Mutating a nanobody against PurS

The nanobody covered a surface of the target where a helix lies beside a β-strand, with loops at the margins and a mixture of hydrophobic and charged side chains on display. The target was the PurS subunit of phosphoribosylformylglycinamidine synthase from Propionibacteriaceae. Every structure and binding effect described here was computed, and none was measured.

Target sequence: MGFFSRSKSNKSADNNKSSQQEQVAPGQVSETDRAKRVVVNVMPKPEILDPQGKAVSASLRRLGYEGLSVRQGKRFEIEVEGEITDERLEQIRHAAETLLANTVIEKFDVTVEMA

Starting nanobody: EVQLQASGGGLVQAGGSLRLSCAASGRTRYLFYTAWFRQAPGKEREFVTAILLNLGDTSYTDSVKGRFTISRDNAKNTVYLEMNSLKPEDTAVYYCATTPSLLSEGPDEESRYDYWGQGTQVTVSS

Predicted complex (target, then binder):
Amino acid sequence: MGFFSRSKSNKSADNNKSSQQEQVAPGQVSETDRAKRVVVNVMPKPEILDPQGKAVSASLRRLGYEGLSVRQGKRFEIEVEGEITDERLEQIRHAAETLLANTVIEKFDVTVEMA
Amino acid sequence: EVQLQASGGGLVQAGGSLRLSCAASGRTRYLFYTAWFRQAPGKEREFVTAILLNLGDTSYTDSVKGRFTISRDNAKNTVYLEMNSLKPEDTAVYYCATTPSLLSEGPDEESRYDYWGQGTQVTVSS
């Protein structure tokens, strides 16, 4: 589509708008700032042996992929009902620290994936 | 998608004070850490201090503890570094950096920061 969209749409194209997402006055969330989900990435700490990554690295060498070193981790995609608030994020951070990662041998980060 | 503007640097006598500012614009809603790093001539860039934006927890490298204070004004999306009792060895370009990642380990590794300001020069004369 190489053409610019014209704003000559008729009124019926605008009649089913849901406003559920736009009700917050202070700190209003624009559509460009809409959070999609929370992501927790868990990786072995750098000083900790990673047998799965080493096995993958060895397999890649046998297949002719030279000069690659692999470390393996876990990605958790967390759907949140309602708004992703600071309180919600702290709950998720706590869950990551106590359930999703073994913090003796792993590190994690928590991010909000944006739409 | 986040831009940082560092400012407030300058020339000051030893024992003096400066306040640096790091103003963020763009997609700032879910930024978690803002940190200051510095690079002196001929040296590698080093961590100075960081603040966890939502809770206010702070971290400082040992050489600045008691002299530097990091703070935030979330309404202005701005982080400040108040530097007191400045020494010639504090002379460096100071960079602010921010990340959307809430980290399980400390915020002192520069590779963890996604967005960087241009830097502001601090020169402390003896």

Residues are numbered sequentially along each chain, without an antibody numbering scheme. All mutations were in the binder, and each candidate was built from and compared with the current lead, initially the starting nanobody.

Candidate 1. Adding Tyr30→Thr/Leu103→Phe was predicted to weaken binding. In CDR1, Tyr30 had packed against the target's Ala35, Ile84, Leu89, Val112 and Met114 and hydrogen-bonded to the Ile84 backbone, while Leu103 in CDR3 only grazed the target's Phe108 and Asp109. The candidate could not be placed reliably. Threonine seemed too short to replace the tyrosine, but neither mutation could be blamed individually.

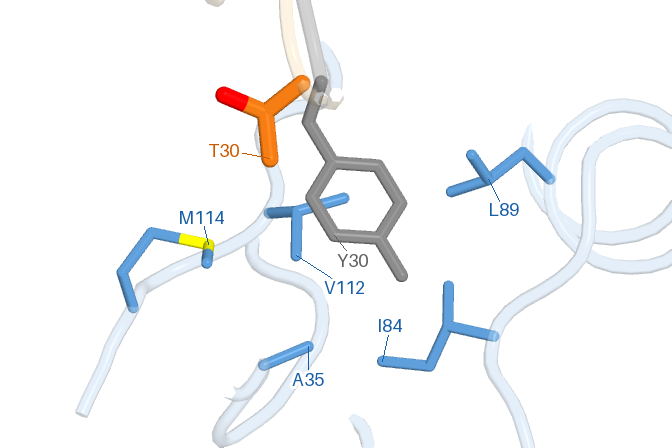
Tyr30→Thr laid onto the earlier pose near target Ala35, Ile84, Leu89, Val112 and Met114, with the old side chain gray, the new one orange and target residues blue. Only one of the repeated predictions is pictured each time, with dashes for its possible hydrogen bonds; the text counts only contacts that most of the models share.

Candidate 2. With Tyr30→Arg, engagement with the target was expected to be impaired. The binding mode was again uncertain, so the new contacts were unknown. Arginine has ample reach, but it presumably brought an unwelcome charge to the hydrophobic patch that the ring had covered.

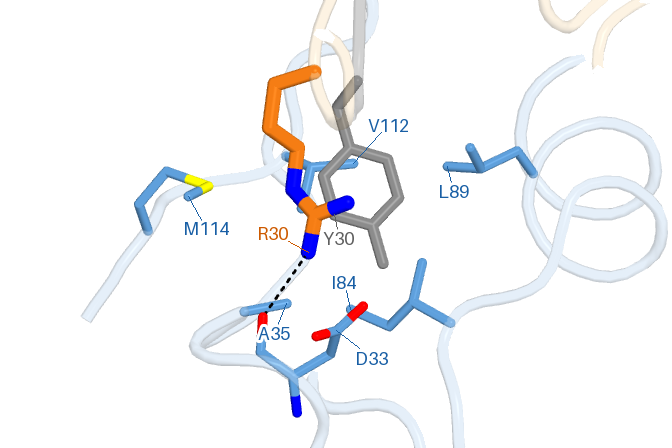
Tyr30→Arg among target Asp33, Ala35, Ile84, Leu89, Val112 and Met114.

Candidate 3. Once Tyr30→Asn was introduced, the modelled interaction weakened, and no dependable pose emerged. An amide can form hydrogen bonds, but this one was probably too small and polar to stand in for the ring. The starting nanobody remained the current lead.

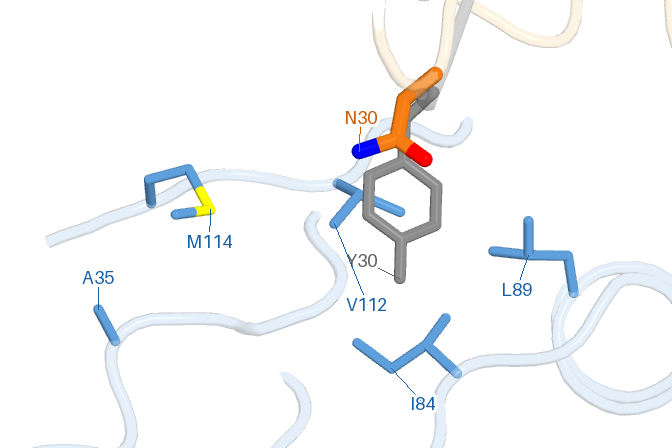
Tyr30→Asn beside target Ala35, Ile84, Leu89, Val112 and Met114.

Candidate 4. Adding Ser101→Thr was predicted to tighten binding. This CDR3 serine had only brushed the target's strand at Asp109, Val110 and Thr111, whereas threonine packed against Asp109 and Thr111. Its extra methyl group plausibly filled a small gap. The binder also shifted, and its Arg29 gained a hydrogen bond to the target's Ile84 backbone. This became the current lead.

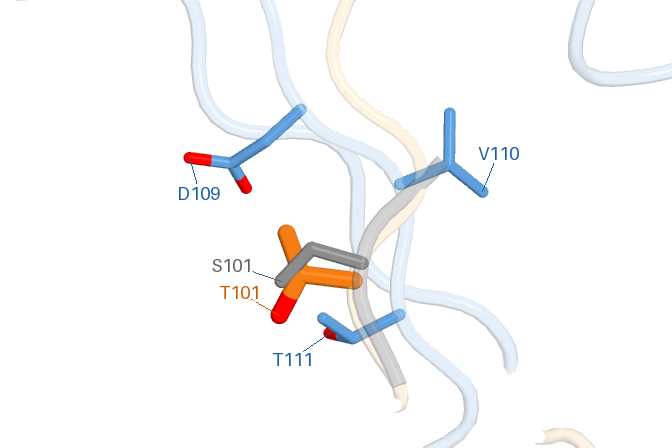
Ser101→Thr near target Asp109, Val110 and Thr111, with the old binder laid onto the new pose.

Candidate 5. With Leu103→Met, engagement was expected to be enhanced, and the mutation was kept. The contacts did not explain the gain. Methionine, like leucine, made only glancing contact with the target's Phe108 and Asp109, and as the pose moved, binder Arg29 lost its new hydrogen bond.

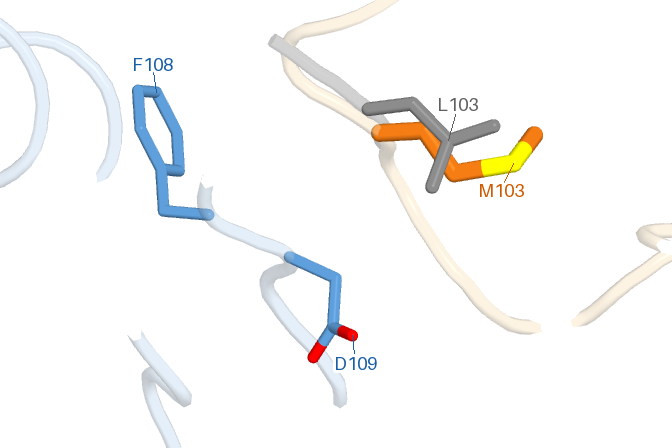
Leu103→Met beside target Phe108 and Asp109.

Candidate 6. Once Tyr30→Asp was introduced, the modelled interaction weakened sharply. In the current lead, the tyrosine had retained its hydrophobic partners and backbone hydrogen bond and also touched the target's Phe3. The aspartate variant had no trustworthy pose. A short carboxylate would cover little of that patch and would be costly to strip of water, which may account for the large loss.

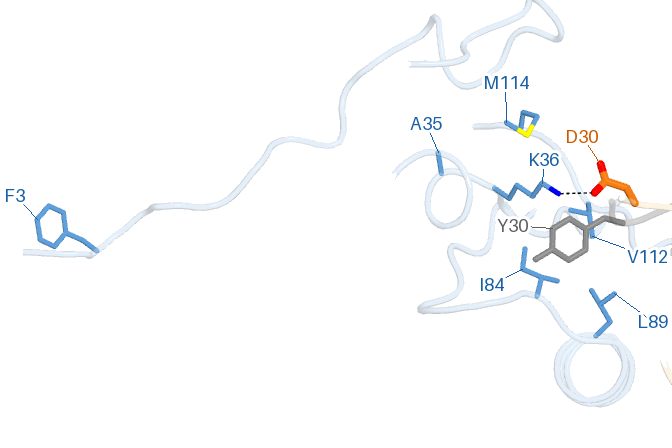
Tyr30→Asp among target Phe3, Ala35, Lys36, Ile84, Leu89, Val112 and Met114.

Candidate 7. Adding Leu55→Arg was predicted to make binding tighter. The CDR2 leucine had scarcely reached Glu90 on the target's helix. In a shifted pose, arginine packed against that glutamate and formed a salt bridge with it, so length and complementary charge probably both helped. The candidate became the current lead.

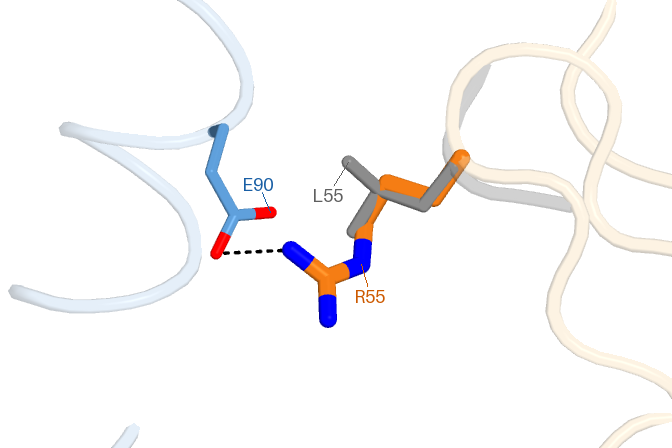
Leu55→Arg at target Glu90, with the old binder laid onto the new pose.

Candidate 8. With Asn54→Leu/Pro107→Val, engagement was expected to improve, and both mutations were carried forward. Asn54 in CDR2 had packed only on the target's Asp86. Leucine, with the binder repositioned, also reached Leu89 and Glu90, laying a nonpolar side chain along the helix. Neither residue at CDR3 position 107 made steady contact. The leucine offered the more visible explanation, although an indirect effect of the valine could not be excluded.

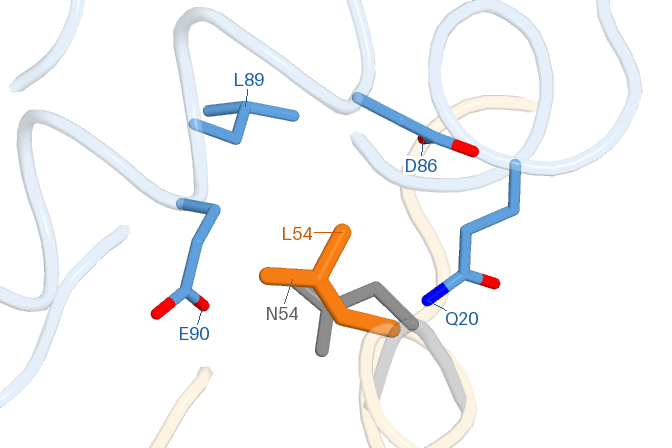
Asn54→Leu near target Gln20, Asp86, Leu89 and Glu90, with the old binder laid onto the new pose.

Candidate 9. Once Tyr30→Ile/Leu54→Tyr was introduced, the modelled interaction stayed about the same. Ile30 packed only on the target's Ile84 and Val112 and lacked the backbone hydrogen bond. Tyr54 kept the leucine's three helix partners and added a hydrogen bond to Glu90. The pose shifted, breaking the salt bridge from binder Arg29 to target Glu83 and the packing of binder Glu105 on target Lys45. Isoleucine may have preserved enough hydrophobic contact, or Tyr54 may have compensated. Neither was kept.

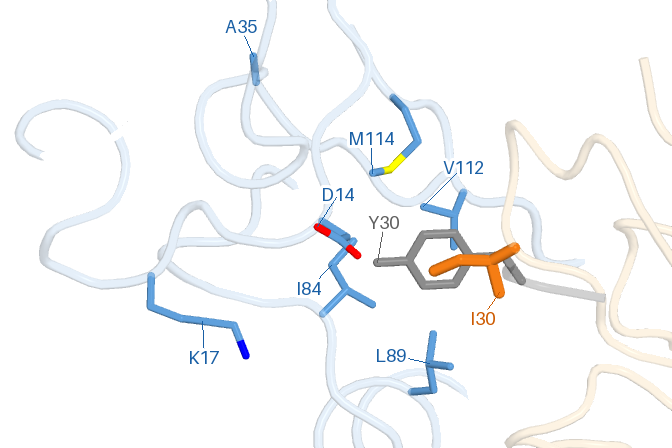
Tyr30→Ile with target Asp14, Lys17, Ala35, Ile84, Leu89, Val112 and Met114.

Candidate 10. Adding Leu53→Ile/Leu54→Phe made little difference to predicted binding. Position 53 in CDR2 had no steady contact before or after. In an altered pose, Phe54 packed on the target's Asp86 and Glu90 but missed Leu89. The helix seemed to accommodate a ring without any clear benefit, and the current lead stood.

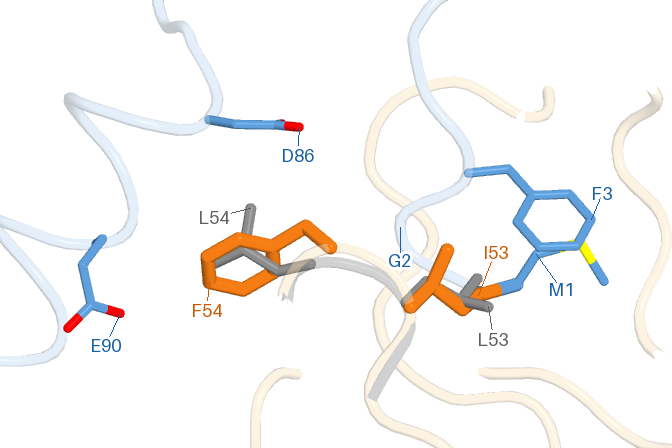
Leu53→Ile/Leu54→Phe with target Met1, Gly2, Phe3, Asp86 and Glu90, the old binder laid onto the new pose.

Candidate 11. With Tyr30→Asn, now made in the current lead, engagement was expected to be severely impaired. This time the contacts could be read. Asparagine packed only on the target's Val112, giving up the rest of the patch and the hydrogen bond to Ile84. The binder moved, and its Arg29 lost the salt bridge to target Glu83. The gains elsewhere apparently could not offset a small polar residue here.

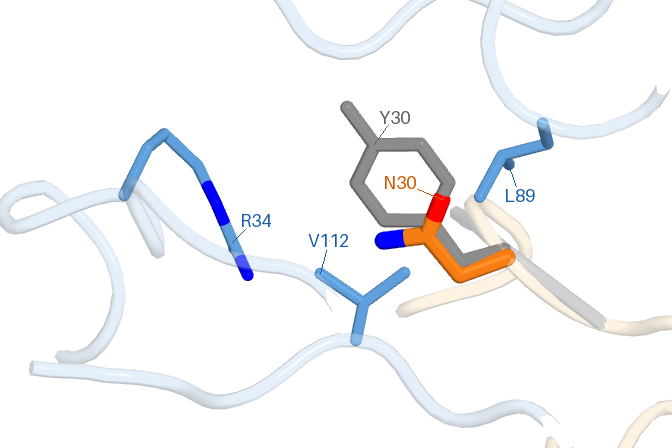
Tyr30→Asn near target Arg34, Leu89 and Val112, with the old binder laid onto the new pose.

Candidate 12. Once Asp114→Ser was introduced, the modelled interaction persisted essentially unaltered, despite a shift in pose. This CDR3 aspartate had just skimmed the target's Ser12, and serine found no steady partner. The position was probably too peripheral to matter much, and the mutation was dropped.

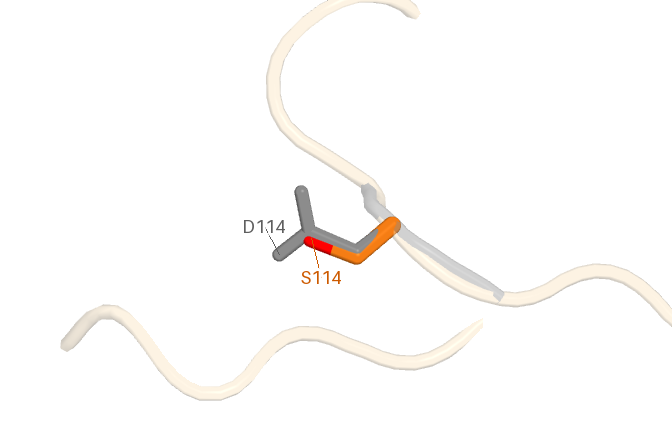
Asp114→Ser, with the old binder laid onto the new pose and no target residue close enough to draw.

Candidate 13. Adding Ser104→Phe was predicted to make binding much weaker. This CDR3 serine had packed on the target's Phe108 and made two hydrogen bonds to its backbone, one from the main chain and one from the hydroxyl. Phenylalanine kept the packing and the main-chain bond and reached target Glu97 and Thr103, but had no hydroxyl to offer. As the pose shifted, binder Leu54 lost target Leu89 and Glu90, and binder Glu105 stopped packing on target Lys45. The ring probably pried the binder out of position.

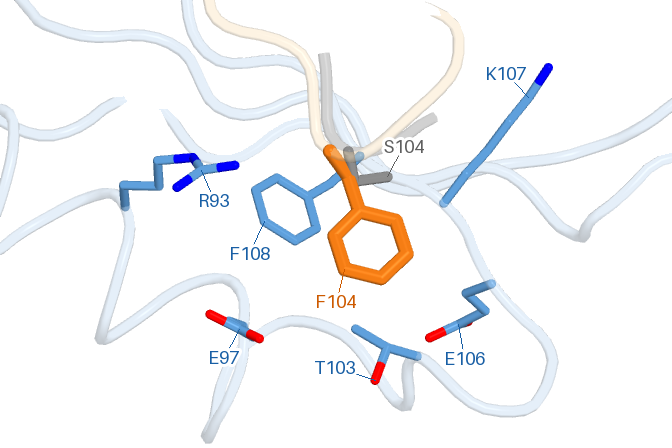
Ser104→Phe among target Arg93, Glu97, Thr103, Glu106, Lys107 and Phe108.

Candidate 14. With Tyr33→His/Pro100→His, engagement was expected to be enhanced, and the pair entered the current lead. Position 33 in CDR1 made no steady contact in either form. Pro100 in CDR3 had lightly touched the target's Lys11, Asn15, Val110 and Thr111, and histidine grazed only the latter two. The pose changed, and binder Arg29 lost its salt bridge to target Glu83. These contacts gave no reason for the gain, nor any way to credit one histidine.

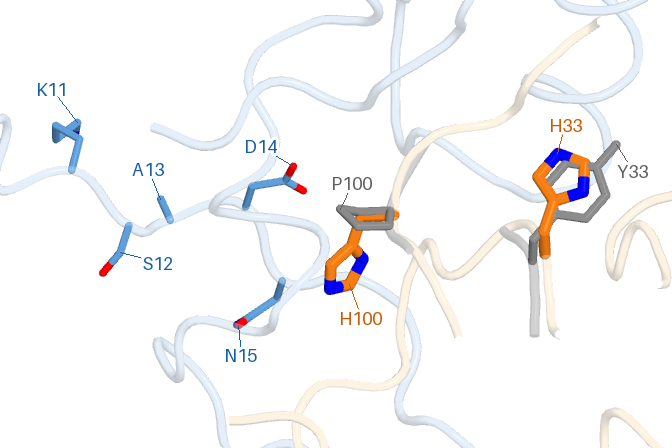
Tyr33→His/Pro100→His with target Lys11, Ser12, Ala13, Asp14 and Asn15.

Candidate 15. Once Arg29→Lys/Thr101→Ile was introduced, the modelled interaction held roughly steady. Arg29 in CDR1 had hydrogen-bonded to the target's Ile84 backbone and formed a salt bridge with Asp86, whereas lysine made no lasting contact. Ile101 packed on target Asp109 and Thr111 as threonine had, and binder Phe32 gained packing on target Val112. Either the arginine's bonds counted for little or other changes offset their loss. Neither mutation was retained.

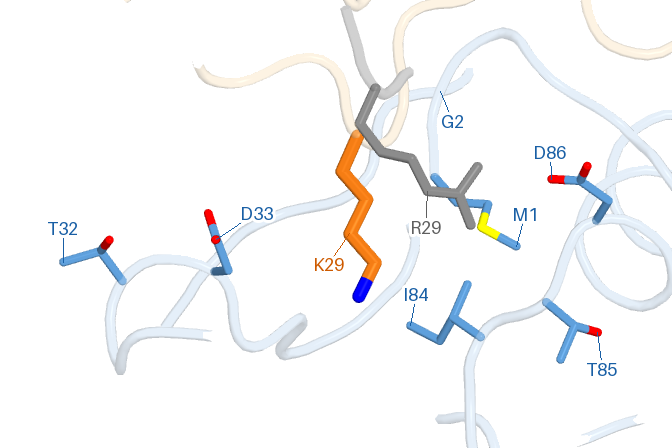
Arg29→Lys with target Met1, Gly2, Thr32, Asp33, Ile84, Thr85 and Asp86.

Candidate 16. Adding Glu105→Lys left predicted binding about the same. The CDR3 glutamate had packed on the target's Lys45 and Lys107 and formed a salt bridge with Lys45. Lysine kept the packing but put like charges close together, while a shift in pose restored the salt bridge from binder Arg29 to target Glu83. The original ion pair may have been worth little, or the restored one may have compensated. The current lead was unchanged.

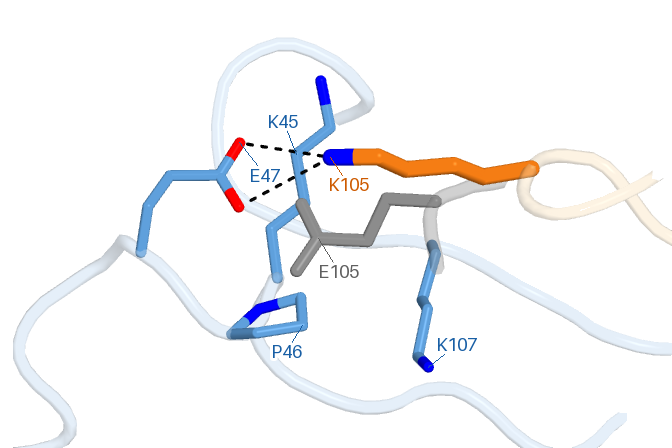
Glu105→Lys near target Lys45, Pro46, Glu47 and Lys107.

The best design overall was candidate 14, carrying Tyr33→His/Asn54→Leu/Leu55→Arg/Pro100→His/Ser101→Thr/Leu103→Met/Pro107→Val. Its predicted binding was far better than that of the starting nanobody, and its interface was modelled with confidence.

Final nanobody: EVQLQASGGGLVQAGGSLRLSCAASGRTRYLFHTAWFRQAPGKEREFVTAILLLRGDTSYTDSVKGRFTISRDNAKNTVYLEMNSLKPEDTAVYYCATTHTLMSEGVDEESRYDYWGQGTQVTVSS

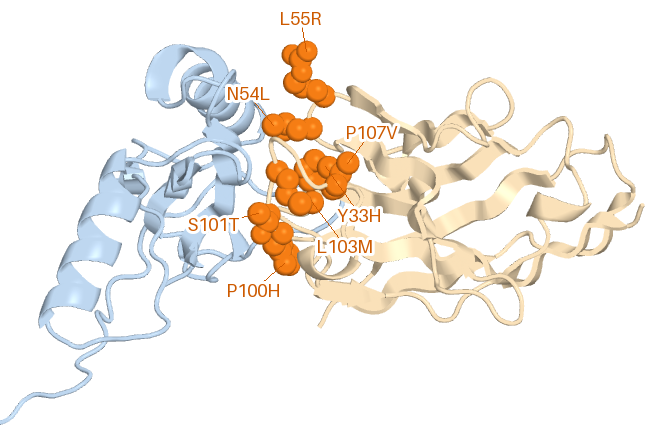
The whole final complex, with the target pale blue, the binder pale orange and side chains that differ from the start shown as orange spheres.

The predictions favored a binder that gripped this target in three places. The hydrophobic patch around target Ile84, Leu89, Val112 and Met114 suited tyrosine at binder position 30, with binder Phe32 also resting on Leu89. Isoleucine was tolerated at 30, though tested only alongside Tyr54. On the target's helix, the favored arrangement was a sizeable hydrophobic residue such as leucine at binder position 54 and an arginine at 55 to pair with Glu90. Along the target's strand, binder Leu102 and Ser104 made main-chain hydrogen bonds to Val110 and Phe108, and a β-branched residue at binder position 101 packed on Asp109 and Thr111.

The models also favored keeping methionine at 103, valine at 107 and the two histidines, for reasons the contacts did not reveal, and were forgiving of the substitutions tried at binder positions 29, 105 and 114. They argued most strongly against small polar or charged residues at binder position 30, and against trading the small hydrogen-bonding Ser104 for a bulky ring.